# Designing a nanobody against acyl carrier protein

A lone tyrosine sits on the last helix of this acyl carrier protein, at the heart of the site a 122-residue nanobody is modelled to cover. Nothing here is measured: every structure and outcome comes from computational prediction.

Target: MATTSTTLSKLRTVLTEHIGLDQQTVSGAGDSSLTELGVDSIGVIELEKELFEPHGVDMPEEAPTMTITQIAAYLDGATRSED

Starting nanobody: QVQLQESGGGLVQAGGSLRLSCAVSGSNFIAYLIGWYRQAPGKQREFVASILPEGFALYRDSVKGRFTISRDNAKNTVYLQMNSLKPEDTAVYYCNALDVESVYRGTVEDYWGQGTQVTVSS

Folding the sequences together gives this model.
């Protein structure tokens, strides 16, 4: 059964507001990796802190090469158990 | 129609090992993030581990280093190798398949198995 996901939107917000990427770039970038968007190691640490740590999971070491859709899917999966 | 079948549960002594399997049928296996979840009596279902088609794995902190998730795309099967088992790992373990592309569209489209019991005695 399909439910609403806001996780990709939250990821885009962190990318623009905390990391400083251009909003146009982020809104069209579902299949772009963090590396392709120009996110550096400080940005990856901030993403982990904002999005992964609250749920008791680490980002995978491969995260910079994953698309932002894949990262959002991981987060949706990790939060499926939280009501 | 996606169908998931778990197997490999059972009773094991603390410190022991089990290997769970999740066979996925009825759709394009490589479209899915496959995850393991567990639910102990009186508790909410909790995330354990997940794996993308590319083999990139995510783990709950409390199982990292003890559990290993893997997938065999040729057999449409995902495994959870559970080592150094503790009584706290006792739960029904469920497999889940989440359509990665649905997330781009703003939805979570996923499918659940019926679960397999794991009991770890002290």
């Amino acid at each position: 059964m399909a439910t609403t996901s806001t996780t990709l939107s939250k990821l885009r917000t962190v990318l623009t507001e905390h990391i400083g990427l251009d909003q146009q770039t982020v809104s069209g970038a579902g299949d772009s990796s963090l590396t392709e968007l120009g996110v550096d190691s400080i940005g990856v640490i901030e993403l982990e802190k904002e999005l992964f740590e609250p749920h008791g999971v680490d980002m995978p070491e491969e995260a910079p090469t994953m698309t932002i859709t894949q990262i959002a899917a991981y987060l949706d999966g990790a939060t499926r158990s939280e009501d | 129609q996606v169908q998931l079948q778990e197997s490999g549960g059972g009773l094991v002594q603390a410190g022991g090992s089990l290997r769970l399997s999740c066979a996925v049928s009825g759709s394009n296996f490589i479209a899915y993030l496959i995850g393991w979840y567990r639910q102990a009596p009186g508790k909410q279902r909790e995330f354990v581990a997940s794996i993308l088609p590319e083999g990139f794995a995510l783990y709950r902190d409390s199982v990292k280093g003890r559990f290993t998730i893997s997938r065999d795309n040729a057999k449409n099967t995902v495994y959870l190798q559970m080592n150094s088992l503790k009584p706290e790992d006792t739960a029904v373990y469920y497999c889940n398949a989440l359509d990665v592309e649905s997330v781009y569209r703003g939805t979570v489209e996923d499918y659940w198995g019926q679960g397999t019991q794991v009991t770890v005695s002290s």

Numbering is sequential along each chain, with no antibody scheme. The nanobody's CDR1 and CDR2 gather around target Tyr74, its framework meets the end of that helix, and CDR3 runs along the target's N-terminus. Each mutant is built on and compared with the template, the best design so far. All replacements are in the nanobody.

## L52I + L58A

Problem: What follows from reshaping one CDR2 leucine and shortening another?

Solution: The mutant ties with the template in silico and is set aside. Ile52 keeps target Tyr74 but trades Gln70 for Met66. Ala58 still meets target Pro60 and Tyr74, losing leucine's reach to Phe52 and Val57. Nanobody Tyr59 gains a backbone hydrogen bond with target Asp58, perhaps compensating.

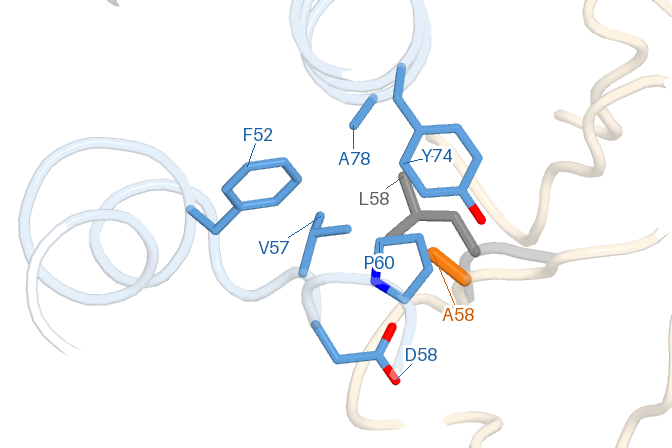
L58A near target Pro60 and Tyr74, with the old side chain gray, the new one orange and target residues blue. These views use one predicted model apiece and draw its polar contacts as dashes; some don't hold up in repeat predictions, and the text doesn't count them.

## L52I + L58A + E109I

Problem: What if the same pair is joined by an isoleucine in CDR3?

Solution: This mutant outperforms the template in silico and takes its place. Ile109 lies against target Ala2, as glutamate did, while Ile52's backbone now hydrogen-bonds to target Tyr74. Nanobody Tyr37 and Val108 gain packing on target Gly77 and Ser5, respectively. Only E109I separates this mutant from the previous one, suggesting that a nonpolar neighbor suits the target's alanine better than a charge.

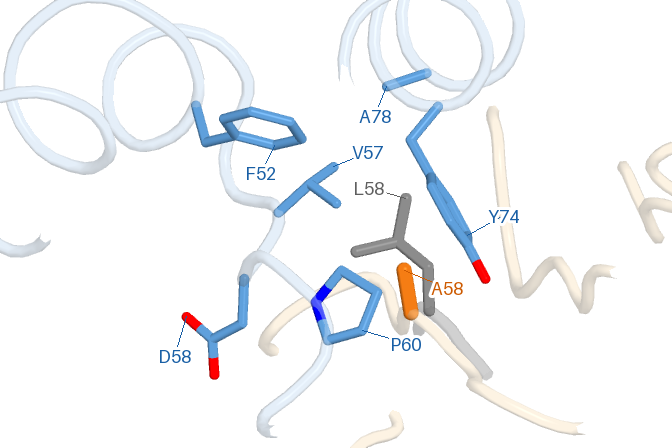
L58A among target Phe52, Val57, Pro60 and Tyr74.

## A57H + T107S

Problem: How does a larger CDR2 residue combine with a smaller one in CDR3?

Solution: The pair underperforms in silico. Ala57 only grazes target Pro60, Glu62 and Tyr74, and histidine slips away from the tyrosine. Ser107, lacking threonine's methyl group, gives up packing on target Ala2. Either replacement could be responsible.

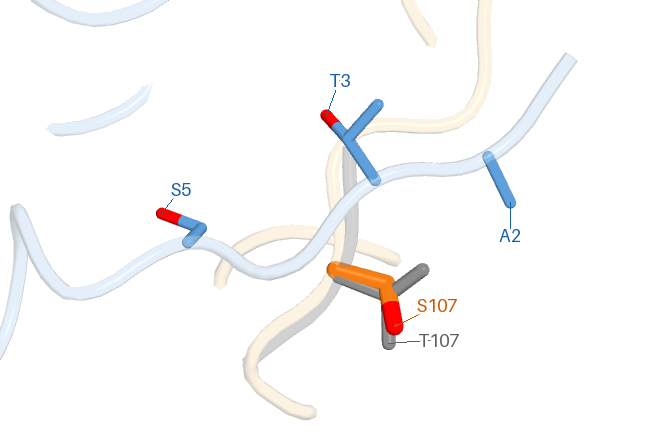
T107S beside target Ala2, Thr3 and Ser5.

## Y104Q + T107E

Problem: Can CDR3 exchange a ring for an amide and take on an acid?

Solution: In silico the result is a draw, so the template stays. Gln104 rests on target Gly30 as tyrosine did, suggesting that this contact needs no ring. Glu107 leaves target Ala2 and only brushes Thr3 and Ser5.

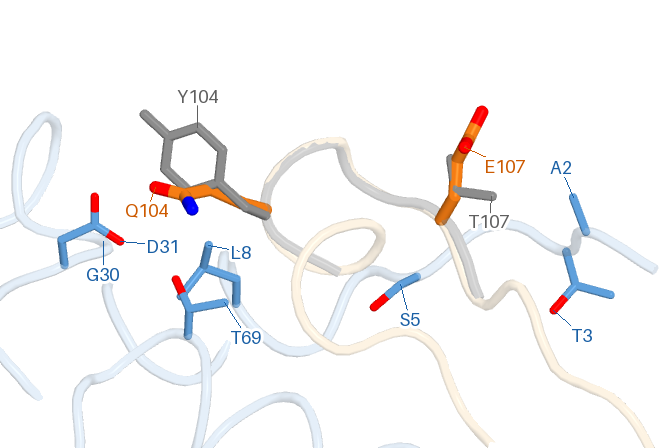
Y104Q + T107E with target Ala2, Thr3, Ser5 and Gly30.

## A57I

Problem: What does a branched side chain do at this CDR2 position?

Solution: It underperforms the template in silico. Ile57 merely skims target Pro60, and nanobody Ile52 shifts its packing from target Tyr74 to Gln70. Nanobody Phe56 loses its backbone hydrogen bond to Tyr74, and Phe47 leaves target Val57. The added bulk seems to unsettle the loop.

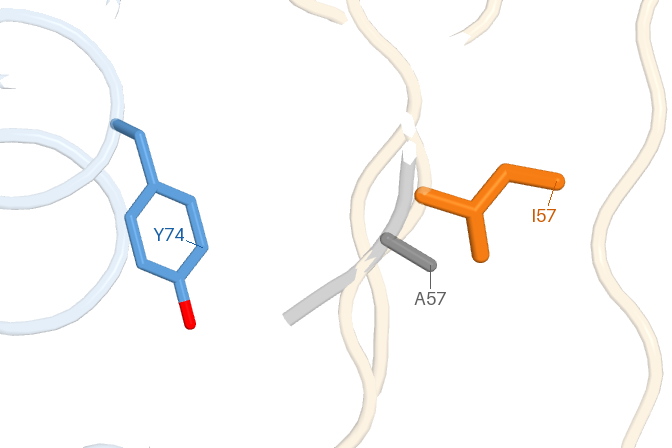
A57I near target Tyr74.

## L98F

Problem: What happens when a leucine at the base of CDR3 becomes aromatic?

Solution: The mutant underperforms badly in silico. Leu98 lies against target Asp76 on the last helix, but with phenylalanine the model finds no reliable docking. A broad, rigid ring probably cannot fit there.

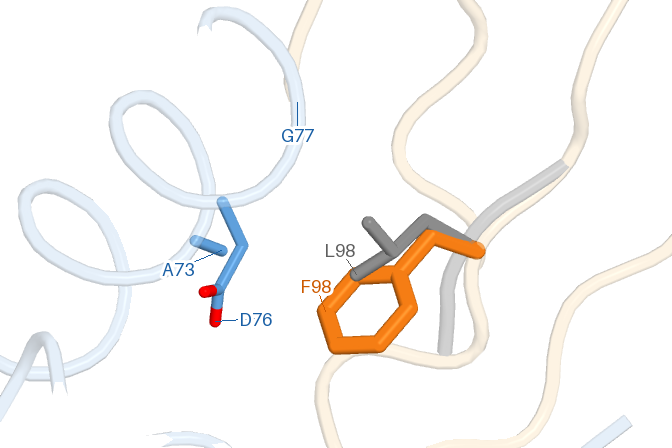
L98F overlaid on the template's pose, with target Ala73, Asp76 and Gly77.

## E54Q + A57P + V100T

Problem: What comes of an amide and a proline in CDR2, plus a hydroxyl in CDR3?

Solution: The mutant matches the template in silico and is not kept. Gln54 loses glutamate's hydrogen bond to target Gln70. Thr100 also lets go of Gln70 but keeps target Ala73. Pro57 preserves alanine's light contacts. Small gains and losses may be cancelling.

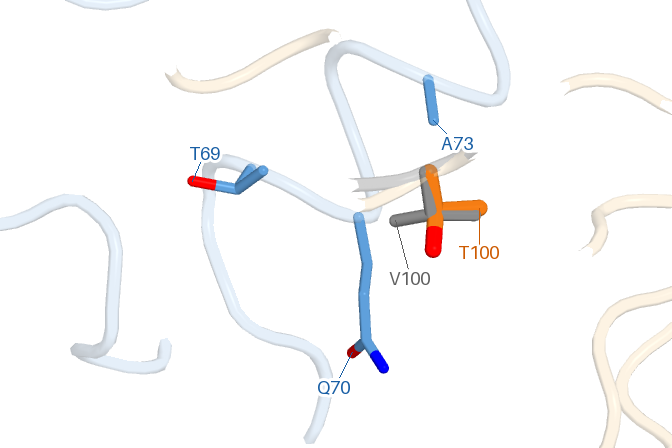
V100T beside target Thr69, Gln70 and Ala73.

## I52V + F56G + I109F

Problem: How does the design respond to shrinking two CDR2 residues and enlarging one in CDR3?

Solution: It underperforms heavily in silico, with no trustworthy complex. In the template, Ile52 meets target Tyr74, Phe56 covers Glu62 and Met66, and Ile109 touches Ala2. Glycine removes a whole ring and loosens the backbone, making F56G a plausible but unproven cause.

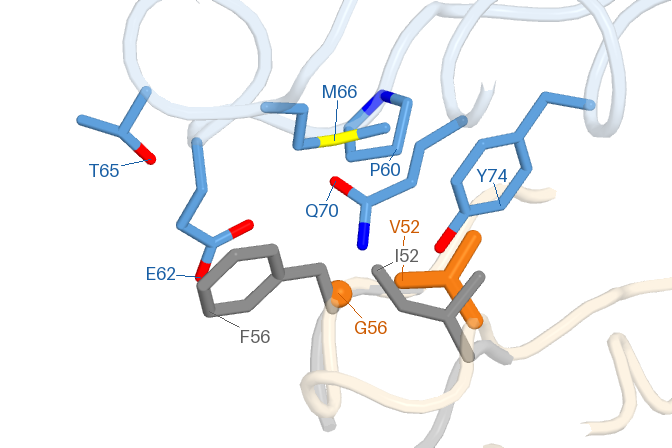
F56G + I52V overlaid on the template's pose, with target Glu62, Met66 and Tyr74.

## V103R + D110M

Problem: What if CDR3 gains a positive charge and loses a negative one?

Solution: The mutant underperforms by a wide margin in silico, and its placement becomes uncertain. Val103 normally sits on target Ala72 and Ala73, an unlikely home for arginine. Methionine cannot reproduce Asp110's salt bridge to target Arg80. Both replacements may contribute.

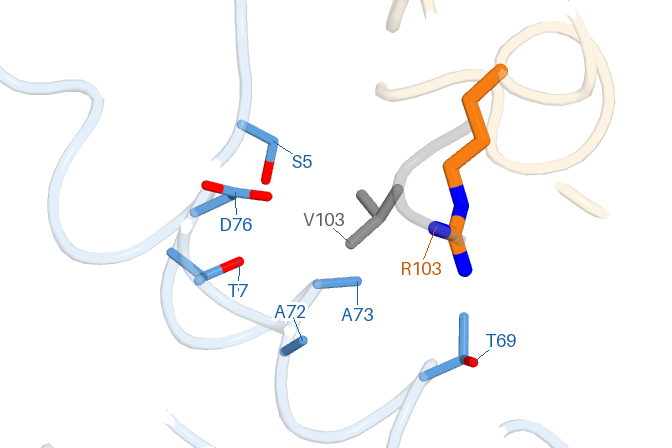
V103R overlaid on the template's pose, with target Ala72, Ala73 and Asp76.

## L98F + Y104F

Problem: How do two phenylalanines fare together in CDR3?

Solution: They underperform severely in silico, leaving no dependable pose. The template's Leu98 meets target Asp76, and its Tyr104 meets Gly30. L98F does such damage alone, so little can be learned about removing tyrosine's hydroxyl.

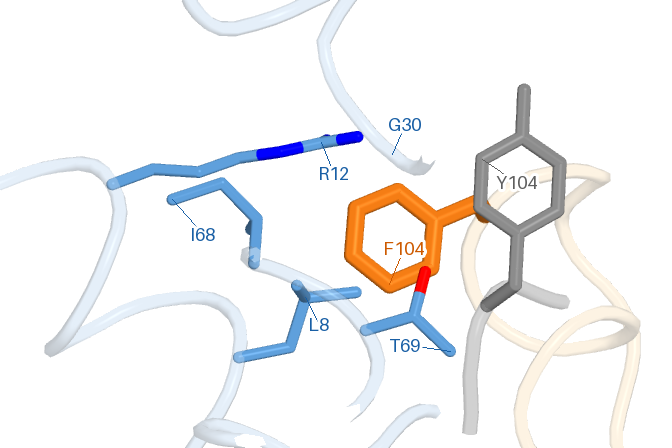
Y104F near target Leu8, Arg12 and Gly30.

## A57P + T107E

Problem: What happens when the CDR2 proline is paired with the CDR3 glutamate?

Solution: Together they outperform in silico, giving a new template. Pro57 grazes the same target residues as alanine, Glu107 trades packing on target Ala2 for faint contact with Thr3 and Ser5, and nanobody Ile52 picks up target Met66. Proline may steady the loop, but each replacement has also appeared in a tied mutant, so neither earns sole credit.

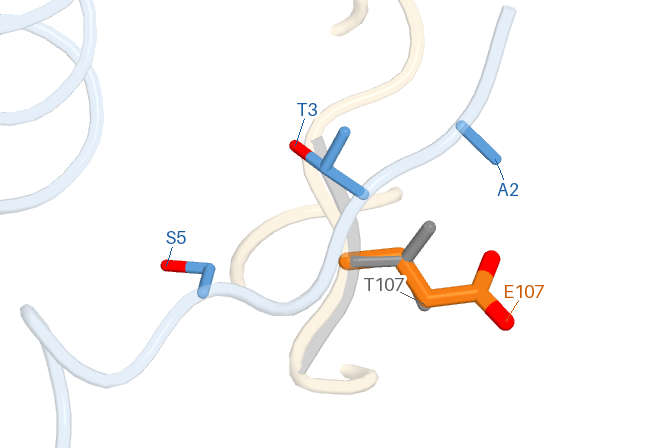
T107E alongside target Ala2, Thr3 and Ser5.

## Y59K + V100F

Problem: What is the effect of a lysine in CDR2 and a ring in CDR3?

Solution: This combination underperforms in silico. Lys59, like tyrosine, hardly meets the target, forming no salt bridge with its Asp58. Phe100 keeps valine's partners, target Gln70 and Ala73. Nanobody Leu98 gains target Ala73 while Val108 loses Ser5, hinting that the ring nudges CDR3, though the cause is not isolated.

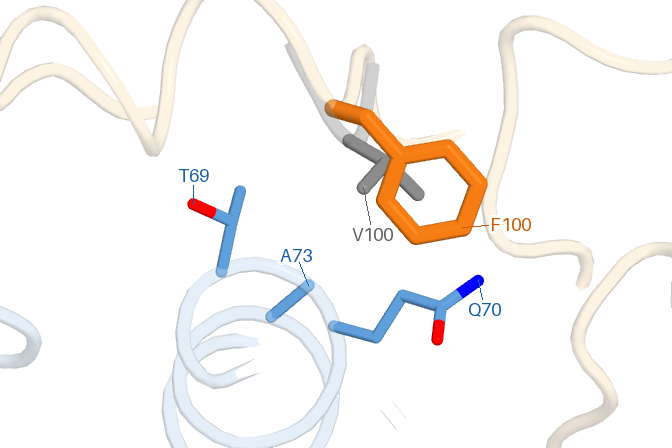
V100F against target Thr69, Gln70 and Ala73.

## F56N + G106V + E107D

Problem: How do an asparagine in CDR2 and two neighboring CDR3 replacements perform?

Solution: In silico they underperform drastically, and no clear binding mode emerges. Asparagine lacks the broad face that Phe56 lays over target Glu62 and Met66. Valine may strain the backbone where Gly106 hydrogen-bonds to target Ser5. Asp107 shortens a side chain with little target contact. These effects cannot be separated.

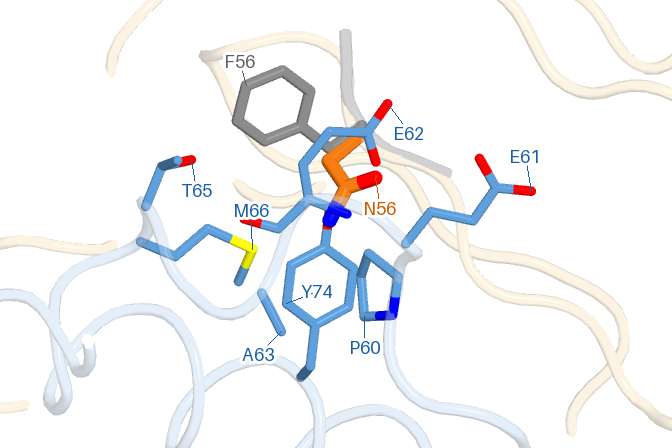
F56N overlaid on the template's pose, with target Pro60, Glu62, Met66 and Tyr74.

## L33K

Problem: What does a positive charge do in CDR1?

Solution: This single replacement underperforms sharply in silico, and the model cannot place the nanobody reliably. Leu33 nestles against target Ala73 and Tyr74. Lysine would probably bury a charge on this largely nonpolar patch.

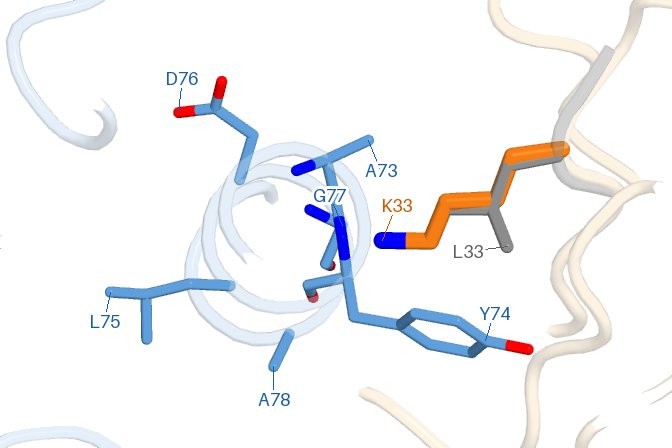
L33K overlaid on the template's pose, with target Ala73, Tyr74 and Gly77.

## P53A

Problem: What follows when CDR2's original proline becomes alanine?

Solution: The mutant outperforms in silico and becomes the template. Neither residue makes lasting contact with the target, and nanobody Ile52 even loses target Met66. The contacts do not explain the gain; a more relaxed loop backbone is one possibility.

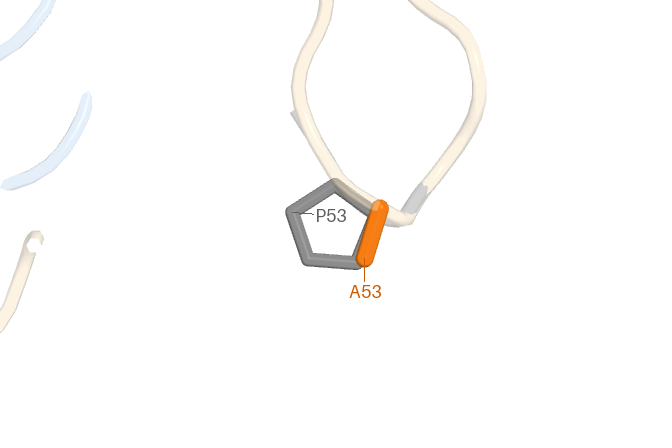
P53A, with no target residue near enough to be drawn.

## Y59R + Y111D

Problem: What if two tyrosines give way to opposite charges?

Solution: The mutant is level with the template in silico and is not carried forward. Arg59 in CDR2 hydrogen-bonds through its backbone to target Asp58, and nanobody Asp61 no longer sits close to that like charge. However, nanobody Phe56 loses target Pro60, possibly offsetting this. Position 111 in CDR3 stays clear of the target.

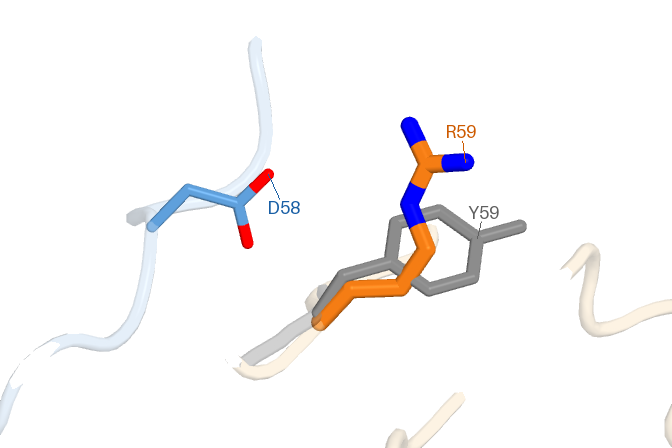
Y59R next to target Asp58.

## L33Y + F56G + E107L

Problem: How does the nanobody fare with one replacement in each CDR?

Solution: It underperforms greatly in silico, without a credible docked structure. Tyrosine may crowd Leu33's place against target Ala73 and Tyr74, while glycine removes Phe56's cover over Pro60, Glu62 and Met66. Leu107 replaces a peripheral acid. Every mutant lacking Phe56 fares similarly, though always with other replacements.

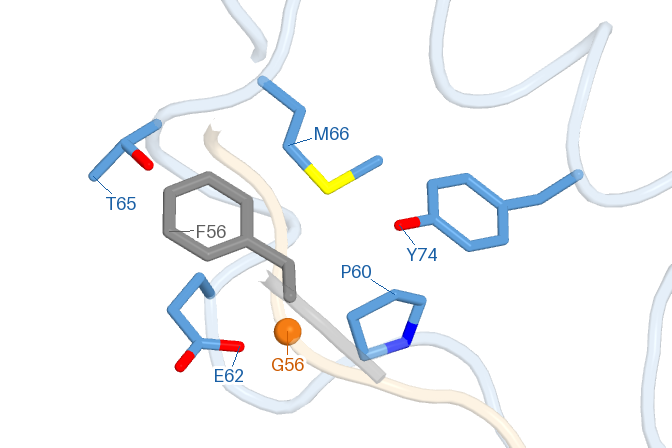
F56G overlaid on the template's pose, with target Pro60, Glu62, Met66 and Tyr74.

## I51L + E54D + L98A

Problem: What do two conservative CDR2 replacements and a CDR3 truncation produce?

Solution: The mutant underperforms by far in silico. Leu51, like isoleucine, just brushes target Tyr74. The shorter Asp54 loses the hydrogen bond to target Gln70, and Ala98 no longer reaches Asp76. CDR3 appears to shift: Gly106 loses its backbone bond with target Ser5, and Glu101 approaches the like-charged target Asp31. A cavity at position 98 could contribute, but is not tested alone.

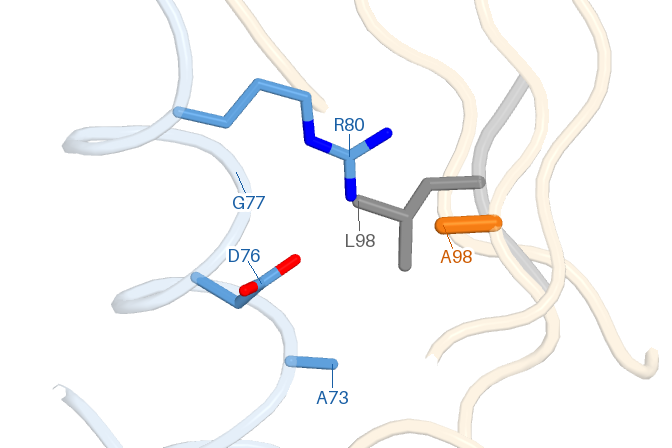
L98A near target Ala73, Asp76 and Arg80.

## P57M + D110M

Problem: What results from placing methionines in CDR2 and CDR3?

Solution: In silico the pair underperforms steeply, with no convincing complex. Met57 adds bulk where proline only skims target Pro60 and Glu62, and Met110 cannot form aspartate's salt bridge with target Arg80. Both fit earlier patterns, so the blame remains undivided.

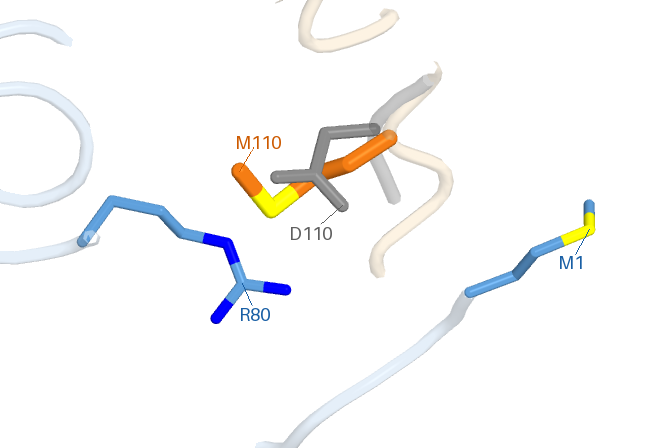
D110M overlaid on the template's pose, with target Met1 and Arg80.

## The resulting design

The best design is the P53A mutant, carrying L52I + P53A + A57P + L58A + T107E + E109I. It far outperforms the starting nanobody in silico, with a confidently predicted interface.

Final nanobody: QVQLQESGGGLVQAGGSLRLSCAVSGSNFIAYLIGWYRQAPGKQREFVASIIAEGFPAYRDSVKGRFTISRDNAKNTVYLQMNSLKPEDTAVYYCNALDVESVYRGEVIDYWGQGTQVTVSS

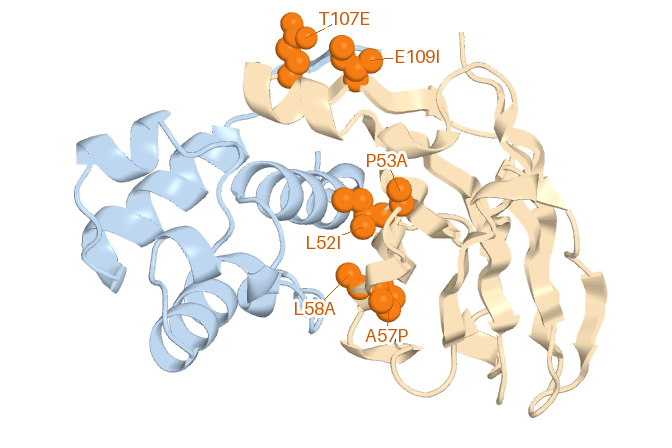
The final complex, with the target pale blue, the nanobody pale orange and side chains that differ from the start as orange spheres.

## What this target wants

The predictions favor nonpolar side chains of modest size along the target's last helix: nanobody Leu33 on Ala73 and Tyr74, Ile52 on Gln70 and Tyr74, Leu98 on Asp76, and valines at 100 and 103 around Ala73. Beside them, Phe56 spreads its ring over target Pro60, Glu62 and Met66. In CDR2, alanine is favored at 53 and alanine or proline at 57, while alanine suffices at 58.

Polar contacts frame this patch. Nanobody Asp110 pairs with target Arg80, Lys64 with Asp58, and Glu54 with Gln70, although a mutant lacking that last bond can tie. Framework Tyr37, Arg45 and Phe47, never varied, hold the helix end. The backbones of Gly106 and Val108 bond with target Ser5 and Thr3, and isoleucine is preferred to glutamate at 109, beside target Ala2.

The clearest things to avoid are lysine at 33, phenylalanine at 98 and isoleucine at 57, each predicted to hurt on its own. Removing Phe56 or Asp110, or shrinking Leu98, also looks unfavorable, though that evidence comes only from combined replacements.